Minibinder design against UDP-3-O-(3-hydroxymyristoyl)glucosamine N-acyltransferase

The starting design was a 78-residue minibinder that laid its fifth strand and tail along the target, a Bacteroidota UDP-3-O-(3-hydroxymyristoyl)glucosamine N-acyltransferase, with its first helix alongside. All structures and outcomes here were predicted by a model, and binding was never measured.

Target sequence: MQYTAQQLSELLNGRIDGNVNAVVNKLSKIEEAENGSLSFLANKKYIPHIYTTGASIVIVNKDFEPEQNVSTTLIRVDDAYHSFASLLEIYDEVKRNKKGIDKSAHISASAKIGKDVYIGAFAYVGDNAVIENNVKLYPQTFIGDNTTVGHNSTIFQGTKIYNDCVIGSNVTVHSQVVIGADGFGFAPNRGEYKKVAQIGNVIIEDYVEIGSNTCIDRATLGSTIIRNI

Starting binder: SNADNVFRIDILGKNYTITIEAKDGKLTVTSKDGTKTYELDEEDATEKINEIIDESAEEVKKYDPNPRKVVHGPSVRL

In silico complex, binder last:
């Protein structure tokens, strides 16, 4: 990942103060930065570092007025913290843009697999499952029979989704989530408890995020539904 | 079957967040404006929980039209 000051200013709608051809290939804290680093300055506490930083480019608030010479190239933006946070998000997305189906994955012949998917090592995709375009299934995920995962959704390592569930589009399911297991359904029977069959499913609507180690039980009948806003 | 819900749902706006927690047959709704607690009747717990989630989402939308919804377990039975 290598960018010029010109490219970054266009991306951030900023103004360059310094060398438009300055180049960076890494992100660093202003106080630790070396040549080739991009940093930011938002908190006044860190202002002294801008005069000594090794950073090749520093993102600053547009109203920043240096009291001494600044030898590094500045990109002036409306909100330095927000702009740097946006770049961190882009960097993370690029690093997470995995594609391909690992040879160790098990994919049922009856499953329907979309374009541009990632299916990681030891993942399992069951009979008649539907994995739509741009879905990412990280290693050791389990997608049960007849379960659908909508486009652009990401299922992180070790998550298990039981049969007959519906995962919407643009959903994120973090690691070690269990979706669609039987819930607590026992009925009293002659001084004992008898298990009640759980024949419903789970529906996760579009744009929902599910945090790691979450269990979402299938309904007895009908659906457990985690709705979009 | 919904009295067994143990979860946290965060409805995240830029400057306003509502947290909805279910535990021990109670639903607790927390924001910067305070906390409200509701008792859940097993017969209508799912309906009540979803009603509160919807009301909370609409309140956050007054501050941020595109809030995020994040659900944490350990047990969600809606």
């Amino acid at each position: 990942m290598q960018y010029t000051a010109q490219q970054l200013s266009e991306l951030l709608n900023g103004r360059i103060d310094g060398n438009v051809n300055a180049v960076v290939n890494k992100l660093s804290k202003i106080e630790e930065a070396e040549n080739g680093s991009l940093s930011f300055l938002a908190n006044k506490k860190y202002i002294p570092h801008i005069y000594t930083t090794g950073a090749s480019i520093v993102i600053v608030n547009k109203d920043f007025e240096p009291e001494q010479n600044v030898s590094t190239t500045l990109i002036r933006v409306d909100d330095a913290y927000h702009s740097f946070a946006s770049l961190l998000e882009i960097y993370d997305e690029v690093k997470r843009n995995k594609k391909g189906i690992d040879k160790s994955a098990h994919i049922s012949a009856s499953a329907k697999i979309g374009k541009d998917v990632y299916i990681g090592a030891f993942a399992y995709v069951g009979d008649n499952a539907v994995i739509e375009n741009n879905v990412k299934l990280y290693p050791q995920t389990f997608i049960g029979d007849n379960t659908t995962v909508g486009h652009n959704s990401t299922i992180f390592q070790g998550t298990k989704i039981y049969n007959d569930c519906v995962i919407g589009s643009n959903v994120t399911v973090h690691s070690q989530v269990v979706i669609g297991a039987d819930g607590f359904g026992f009925a009293p029977n002659r001084g004992e408890y008898k298990k009640v069959a759980q024949i419903g499913n789970v529906i996760i609507e579009d744009y929902v995020e599910i945090g790691s180690n979450t269990c979402i039980d299938r309904a007895t009948l009908g659906s457990t539904i985690i709705r979009n806003i | 079957s919904n009295a067994d819900n143990v979860f946290r749902i965060d409805i995240l706006g830029k400057n306003y967040t509502i947290t909805i927690e279910a535990k021990d047959g109670k639903l607790t709704v927390t924001s910067k404006d305070g906390t409200k607690t509701y008792e859940l009747d097993e017969e209508d717990a799912t309906e009540k929980i979803n009603e509160i989630i919807d009301e909370s989402a609409e309140e956050v939308k007054k501050y941020d039209p595109n809030p995020r919804k994040v659900v944490h377990g350990p047990s969600v039975r809606l």

Binder Lys69, Val71, Gly73, Pro74 and Val76 made backbone hydrogen bonds along the target loop from Glu209 to Asp217. Binder Arg68 and Arg77 formed salt bridges at either end, while the helix met target Arg227 and Ile229. Below, positions up to 78 are the binder's and higher ones the target's. Each round was compared with the reference, the best design up to that point.

Round 1. With R68M in the fifth strand and R77E in the tail, computed binding went down sharply. The arginines had paired with target Glu209 and Asp217, and the variant could not be placed reliably. Methionine removed one positive charge and glutamate reversed the other, probably a poor match for these acidic partners, though neither swap was tested alone.

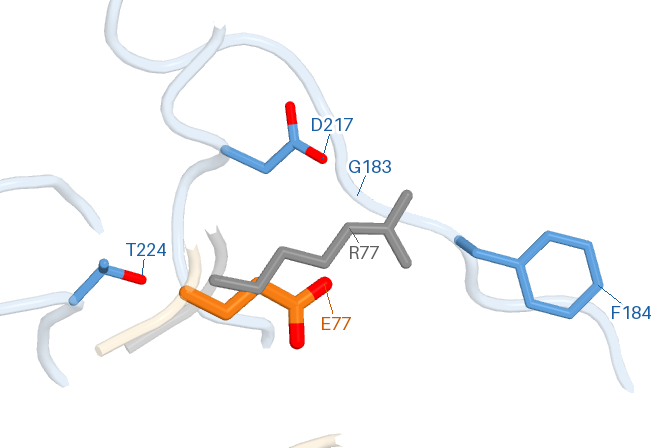
R77E near target Gly183, Phe184, Asp217 and Thr224, with the old side chain gray, the new one orange and target residues blue. In every panel, a dashed line is a polar contact in that particular model; the text counts only contacts that most of the models share.

Round 2. K61L in the helix, with V76L and L78Q in the tail, was predicted to be very damaging. Lys61 had hydrogen-bonded to the backbone of target Ile229, which a leucine side chain cannot do. Val76 had rested against Ile216, and Leu78 had grazed Thr224 to Ile226. No dependable complex emerged, and any of the swaps could have been responsible.

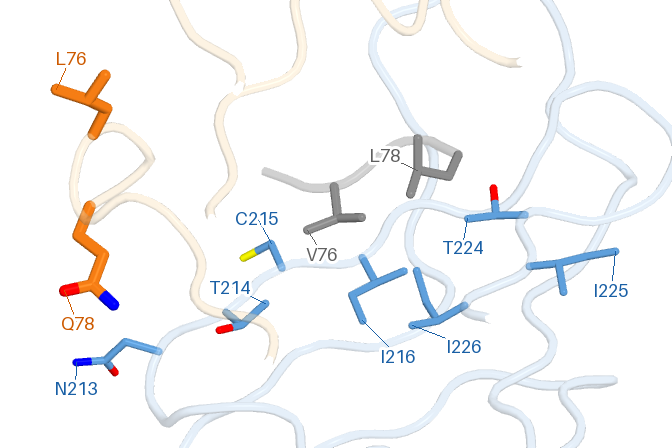
V76L and L78Q, laid onto the earlier pose, near target Cys215, Ile216 and Thr224 to Ile226.

Round 3. The lone helix swap A57F greatly reduced predicted binding. Ala57 had sat against target Ile229, and with phenylalanine the model found no convincing arrangement. The ring was probably too large for a space that suited a methyl group.

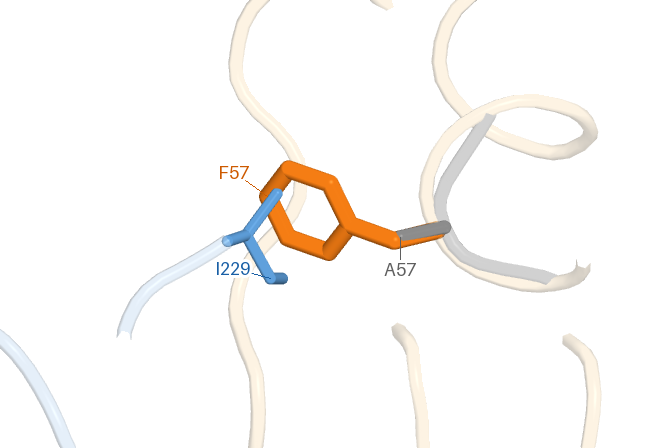
A57F, laid onto the earlier pose, beside target Ile229.

Round 4. S75G in the tail improved predicted binding and became the reference. Both serine and glycine only brushed target Cys215, but the backbone hydrogen bond with that residue passed from binder Pro74 to Gly73. Glycine's flexibility may have let the tail settle differently.

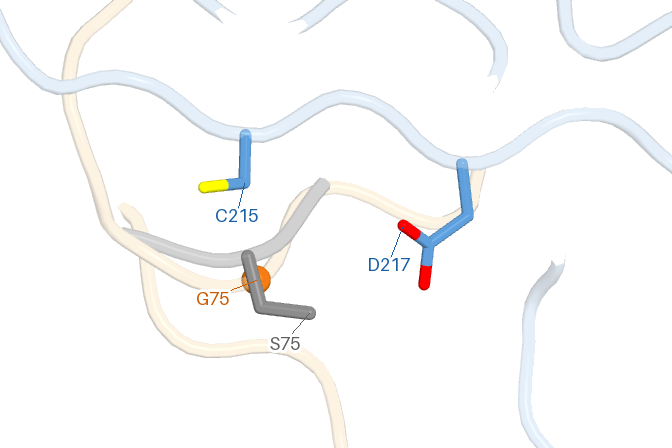
S75G near target Cys215 and Asp217.

Round 5. Computed binding went down with G75I at the same tail position, so glycine stayed. Isoleucine made no more than glancing contact with target Cys215. The contacts did not explain the drop, although a branched side chain could have restricted the backbone.

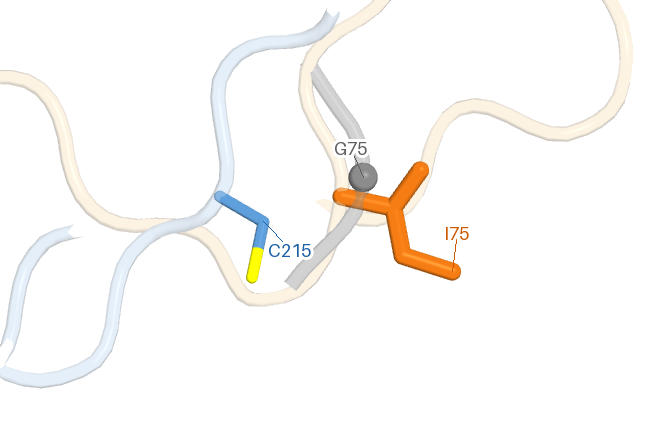
G75I beside target Cys215.

Round 6. Pairing K69R in the fifth strand with V76F in the tail reduced predicted binding severely. Lys69 had reached the backbone of target Arg227 and leaned on Ile229, while Val76 had fitted against Ile216. The variant's placement was too uncertain to read contacts from. Both replacements were larger, so crowding at either site was plausible.

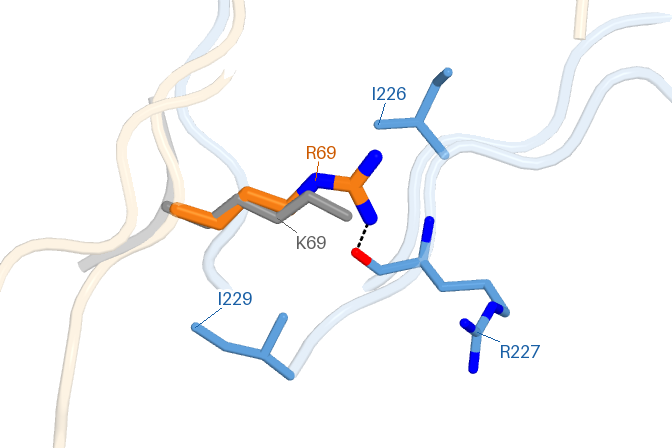
K69R near target Ile226, Arg227 and Ile229.

Round 7. T35V in the fourth strand and K69M in the fifth were predicted to be advantageous, and both entered the reference. Met69 gave up lysine's hydrogen bond to target Arg227, kept the backbone pairing with Glu209, and nestled against Val208 as well as Ile229. An uncharged, flexible chain plausibly suited these hydrophobic neighbors. Position 35 had no lasting contact with the target, but its share of the gain was not isolated.

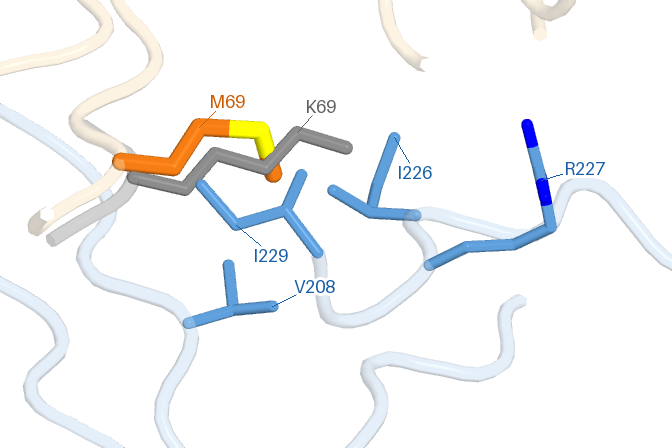
K69M among target Val208, Ile226, Arg227 and Ile229.

Round 8. Predicted binding fell steeply with V71T in the fifth strand. Val71 had bonded through its backbone to target Glu209 and Gly211, with its side chain against Ile210, and the variant had no trustworthy placement. Threonine has nearly valine's shape, so the likely cost was a hydroxyl in a hydrophobic spot.

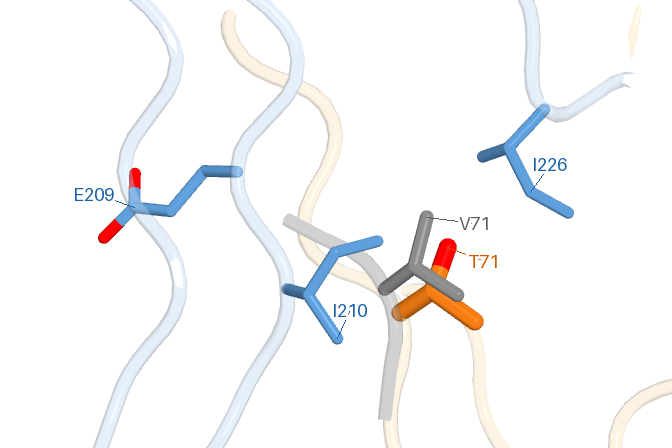
V71T near target Glu209, Ile210 and Ile226.

Round 9. The neighboring strand swap V70Q was predicted to be highly damaging. Glutamine lay against target Glu209 as valine had, and binder Ile11 even gained contact with Ile229, so the contacts offered no explanation. Valine's stronger preference for strand geometry may have mattered.

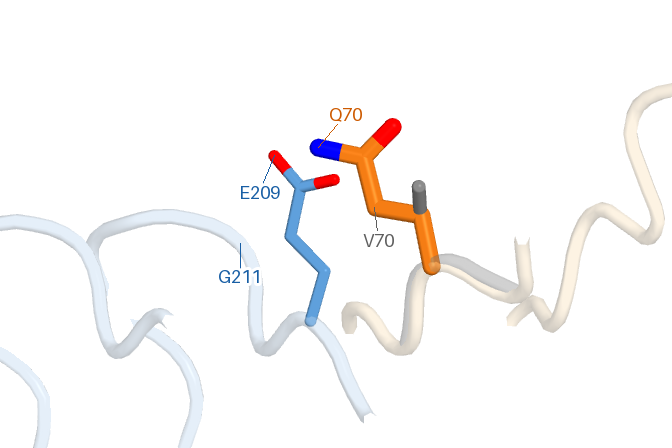
V70Q near target Glu209 and Gly211.

Round 10. With D4T near the binder's N-terminus and V76T in the tail, computed binding went far down. Thr76 held neither valine's backbone bonds with target Cys215 and Asp217 nor its contact with Ile216. The bonds from binder Lys61 to Ile229 and Gly73 to Cys215 also disappeared. Asp4 had only skimmed Phe184, making the added polarity at position 76 the likelier cause.

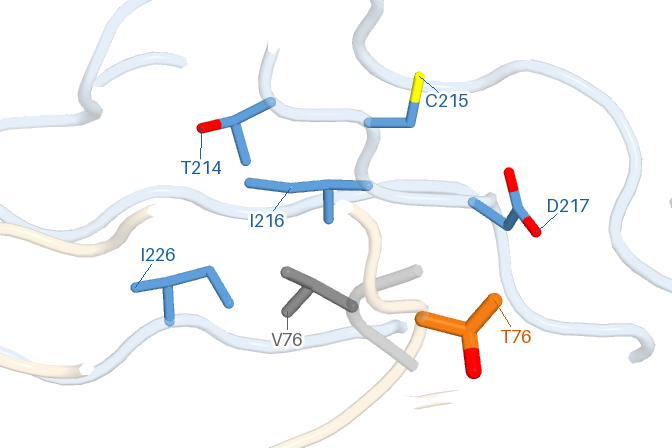
V76T near target Thr214 to Asp217 and Ile226.

Round 11. D4Y near the N-terminus and G75S in the tail left predicted binding essentially unchanged, and the reference stood. Tyr4 did not engage the target. With serine restored, the backbone bond to target Cys215 returned from Gly73 to Pro74, and Arg77 lost its salt bridge with Asp217. Glycine's earlier advantage may therefore have depended on context, or been offset by the tyrosine.

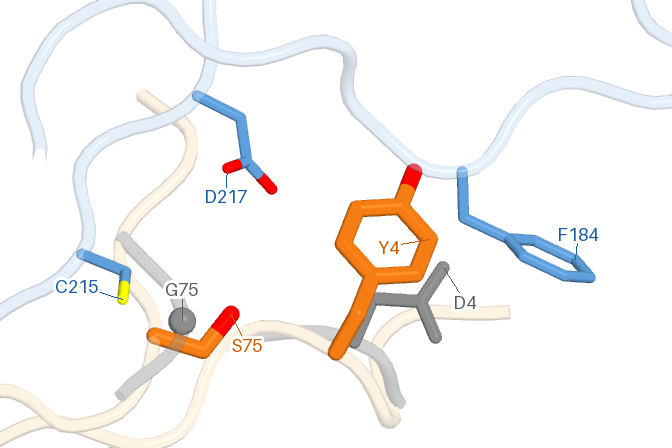
G75S and D4Y with target Phe184, Cys215 and Asp217.

Round 12. Computed binding went up with A3L near the N-terminus, T46I in the helix and P74K in the tail, and all three were carried forward. Pro74 had only brushed target Cys215, whereas Lys74 hydrogen-bonded to the backbone of Asn213. Binder Gly75 gained a backbone bond with Cys215 and Ile11 met Ile229, although the Arg77 salt bridge was lost. Replacing rigid proline may have helped the tail follow the target. Leu3 and Ile46 made no persistent target contact, but indirect contributions could not be excluded.

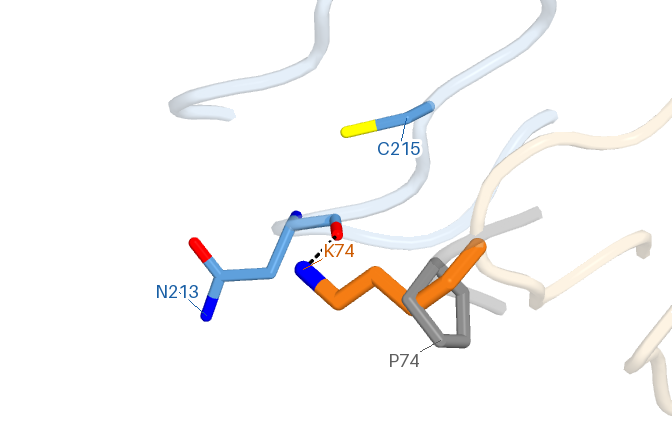
P74K near target Asn213 and Cys215.

Round 13. The helix swaps N50V and D54E reduced predicted binding and were dropped. Asn50 had hydrogen-bonded to target Arg227, and Asp54 had formed a salt bridge with it. Val50 scarcely reached that arginine, and Glu54 lost the bridge despite keeping the charge, suggesting that length mattered too. A new bond from binder Arg77 to the backbone of Phe184 did not compensate.

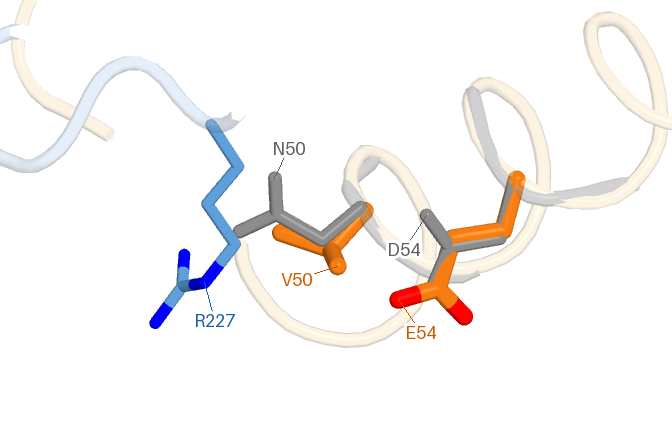
N50V and D54E beside target Arg227.

Round 14. D10Q in the first strand and D33K in a loop were predicted to be tolerated, with no real gain, and were not kept. Neither position held contact with the target before or after, which probably explained why the charge changes mattered little.

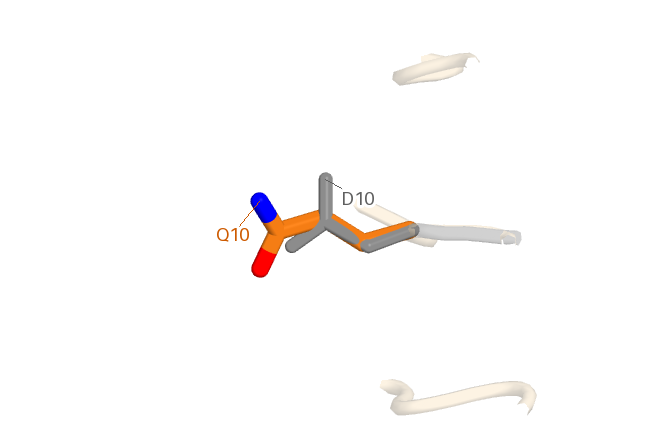
D10Q, with no target residue close enough to be drawn.

Round 15. Predicted binding was heavily reduced by A57N in the helix together with K74R and L78S in the tail. In the reference, Ala57 touched target Ile229, Lys74 bonded to Asn213, and Leu78 paired its backbone with Ile225 while resting on Ile226. The variant could not be positioned with any certainty. Polar residues at the hydrophobic contacts were plausible causes, though the arginine could also have contributed.

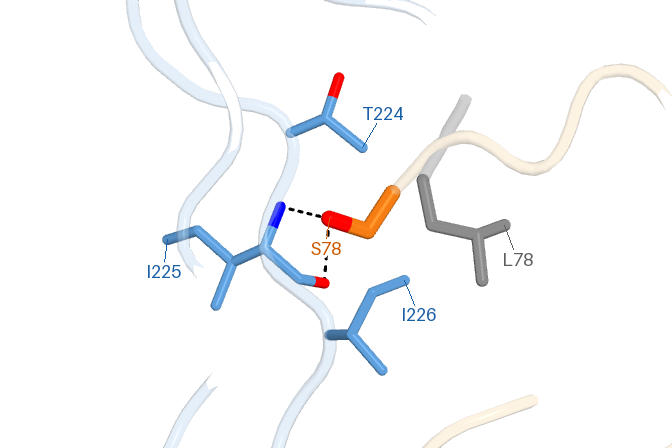
L78S near target Thr224, Ile225 and Ile226.

Round 16. With N2D and E43D, both in loops, predicted binding was about unchanged and the reference was retained. Old and new residues alike formed no stable contact with the target.

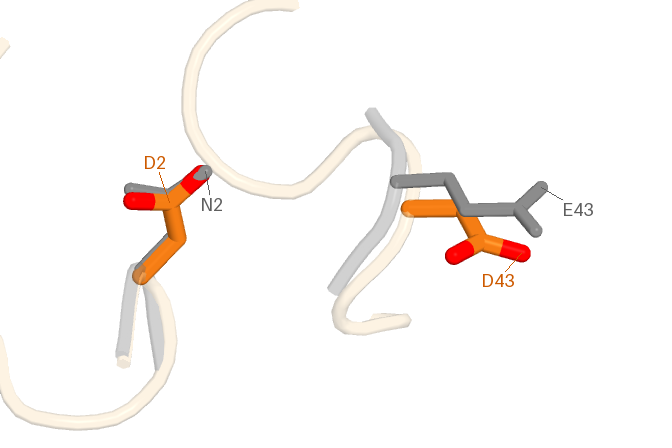
N2D and E43D, with no target residue close enough to be drawn.

The best design came from round 12 and carried A3L, T35V, T46I, K69M, P74K and S75G. Its predicted binding was far better than the start's, and its interface was modelled with confidence.

Final binder: SNLDNVFRIDILGKNYTITIEAKDGKLTVTSKDGVKTYELDEEDAIEKINEIIDESAEEVKKYDPNPRMVVHGKGVRL

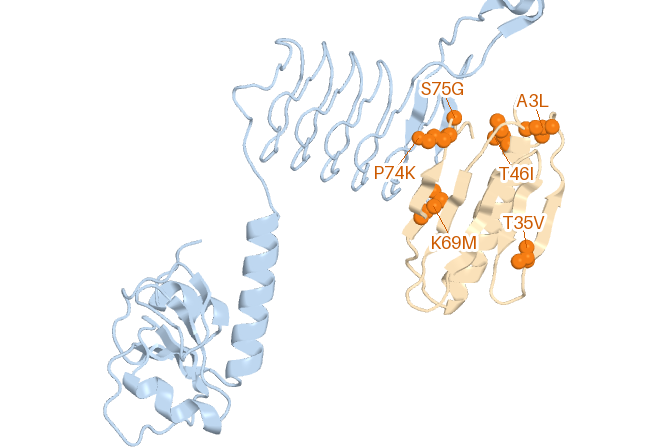
The final complex, with the target pale blue, the binder pale orange and side chains that differ from the start as orange spheres.

Overall, the predictions favored a binder whose strand and tail paired backbone to backbone with target Glu209 to Asp217, supported by well-fitted hydrophobic side chains. These were Met69 against Val208 and Ile229, Val71 against Ile210, Val76 against Ile216, Leu78 against Ile226, and a small Ala57 against Ile229. Valine was also preferred at position 70. The favored polar contacts were Asn50 and Asp54 with target Arg227, Arg68 with Glu209, and Lys61 and Lys74 with the target backbone. Arg77 stayed beside Asp217, though its salt bridge appeared dispensable, and position 75 suited glycine or, in one combination, serine. The clearest things to avoid, from single swaps, were a bulky ring at 57, glutamine at 70, a hydroxyl at 71 and isoleucine at 75. Combined swaps also argued, less directly, against replacing Val76, making position 78 polar, disturbing the Asn50 and Asp54 pair, or removing both arginines at 68 and 77.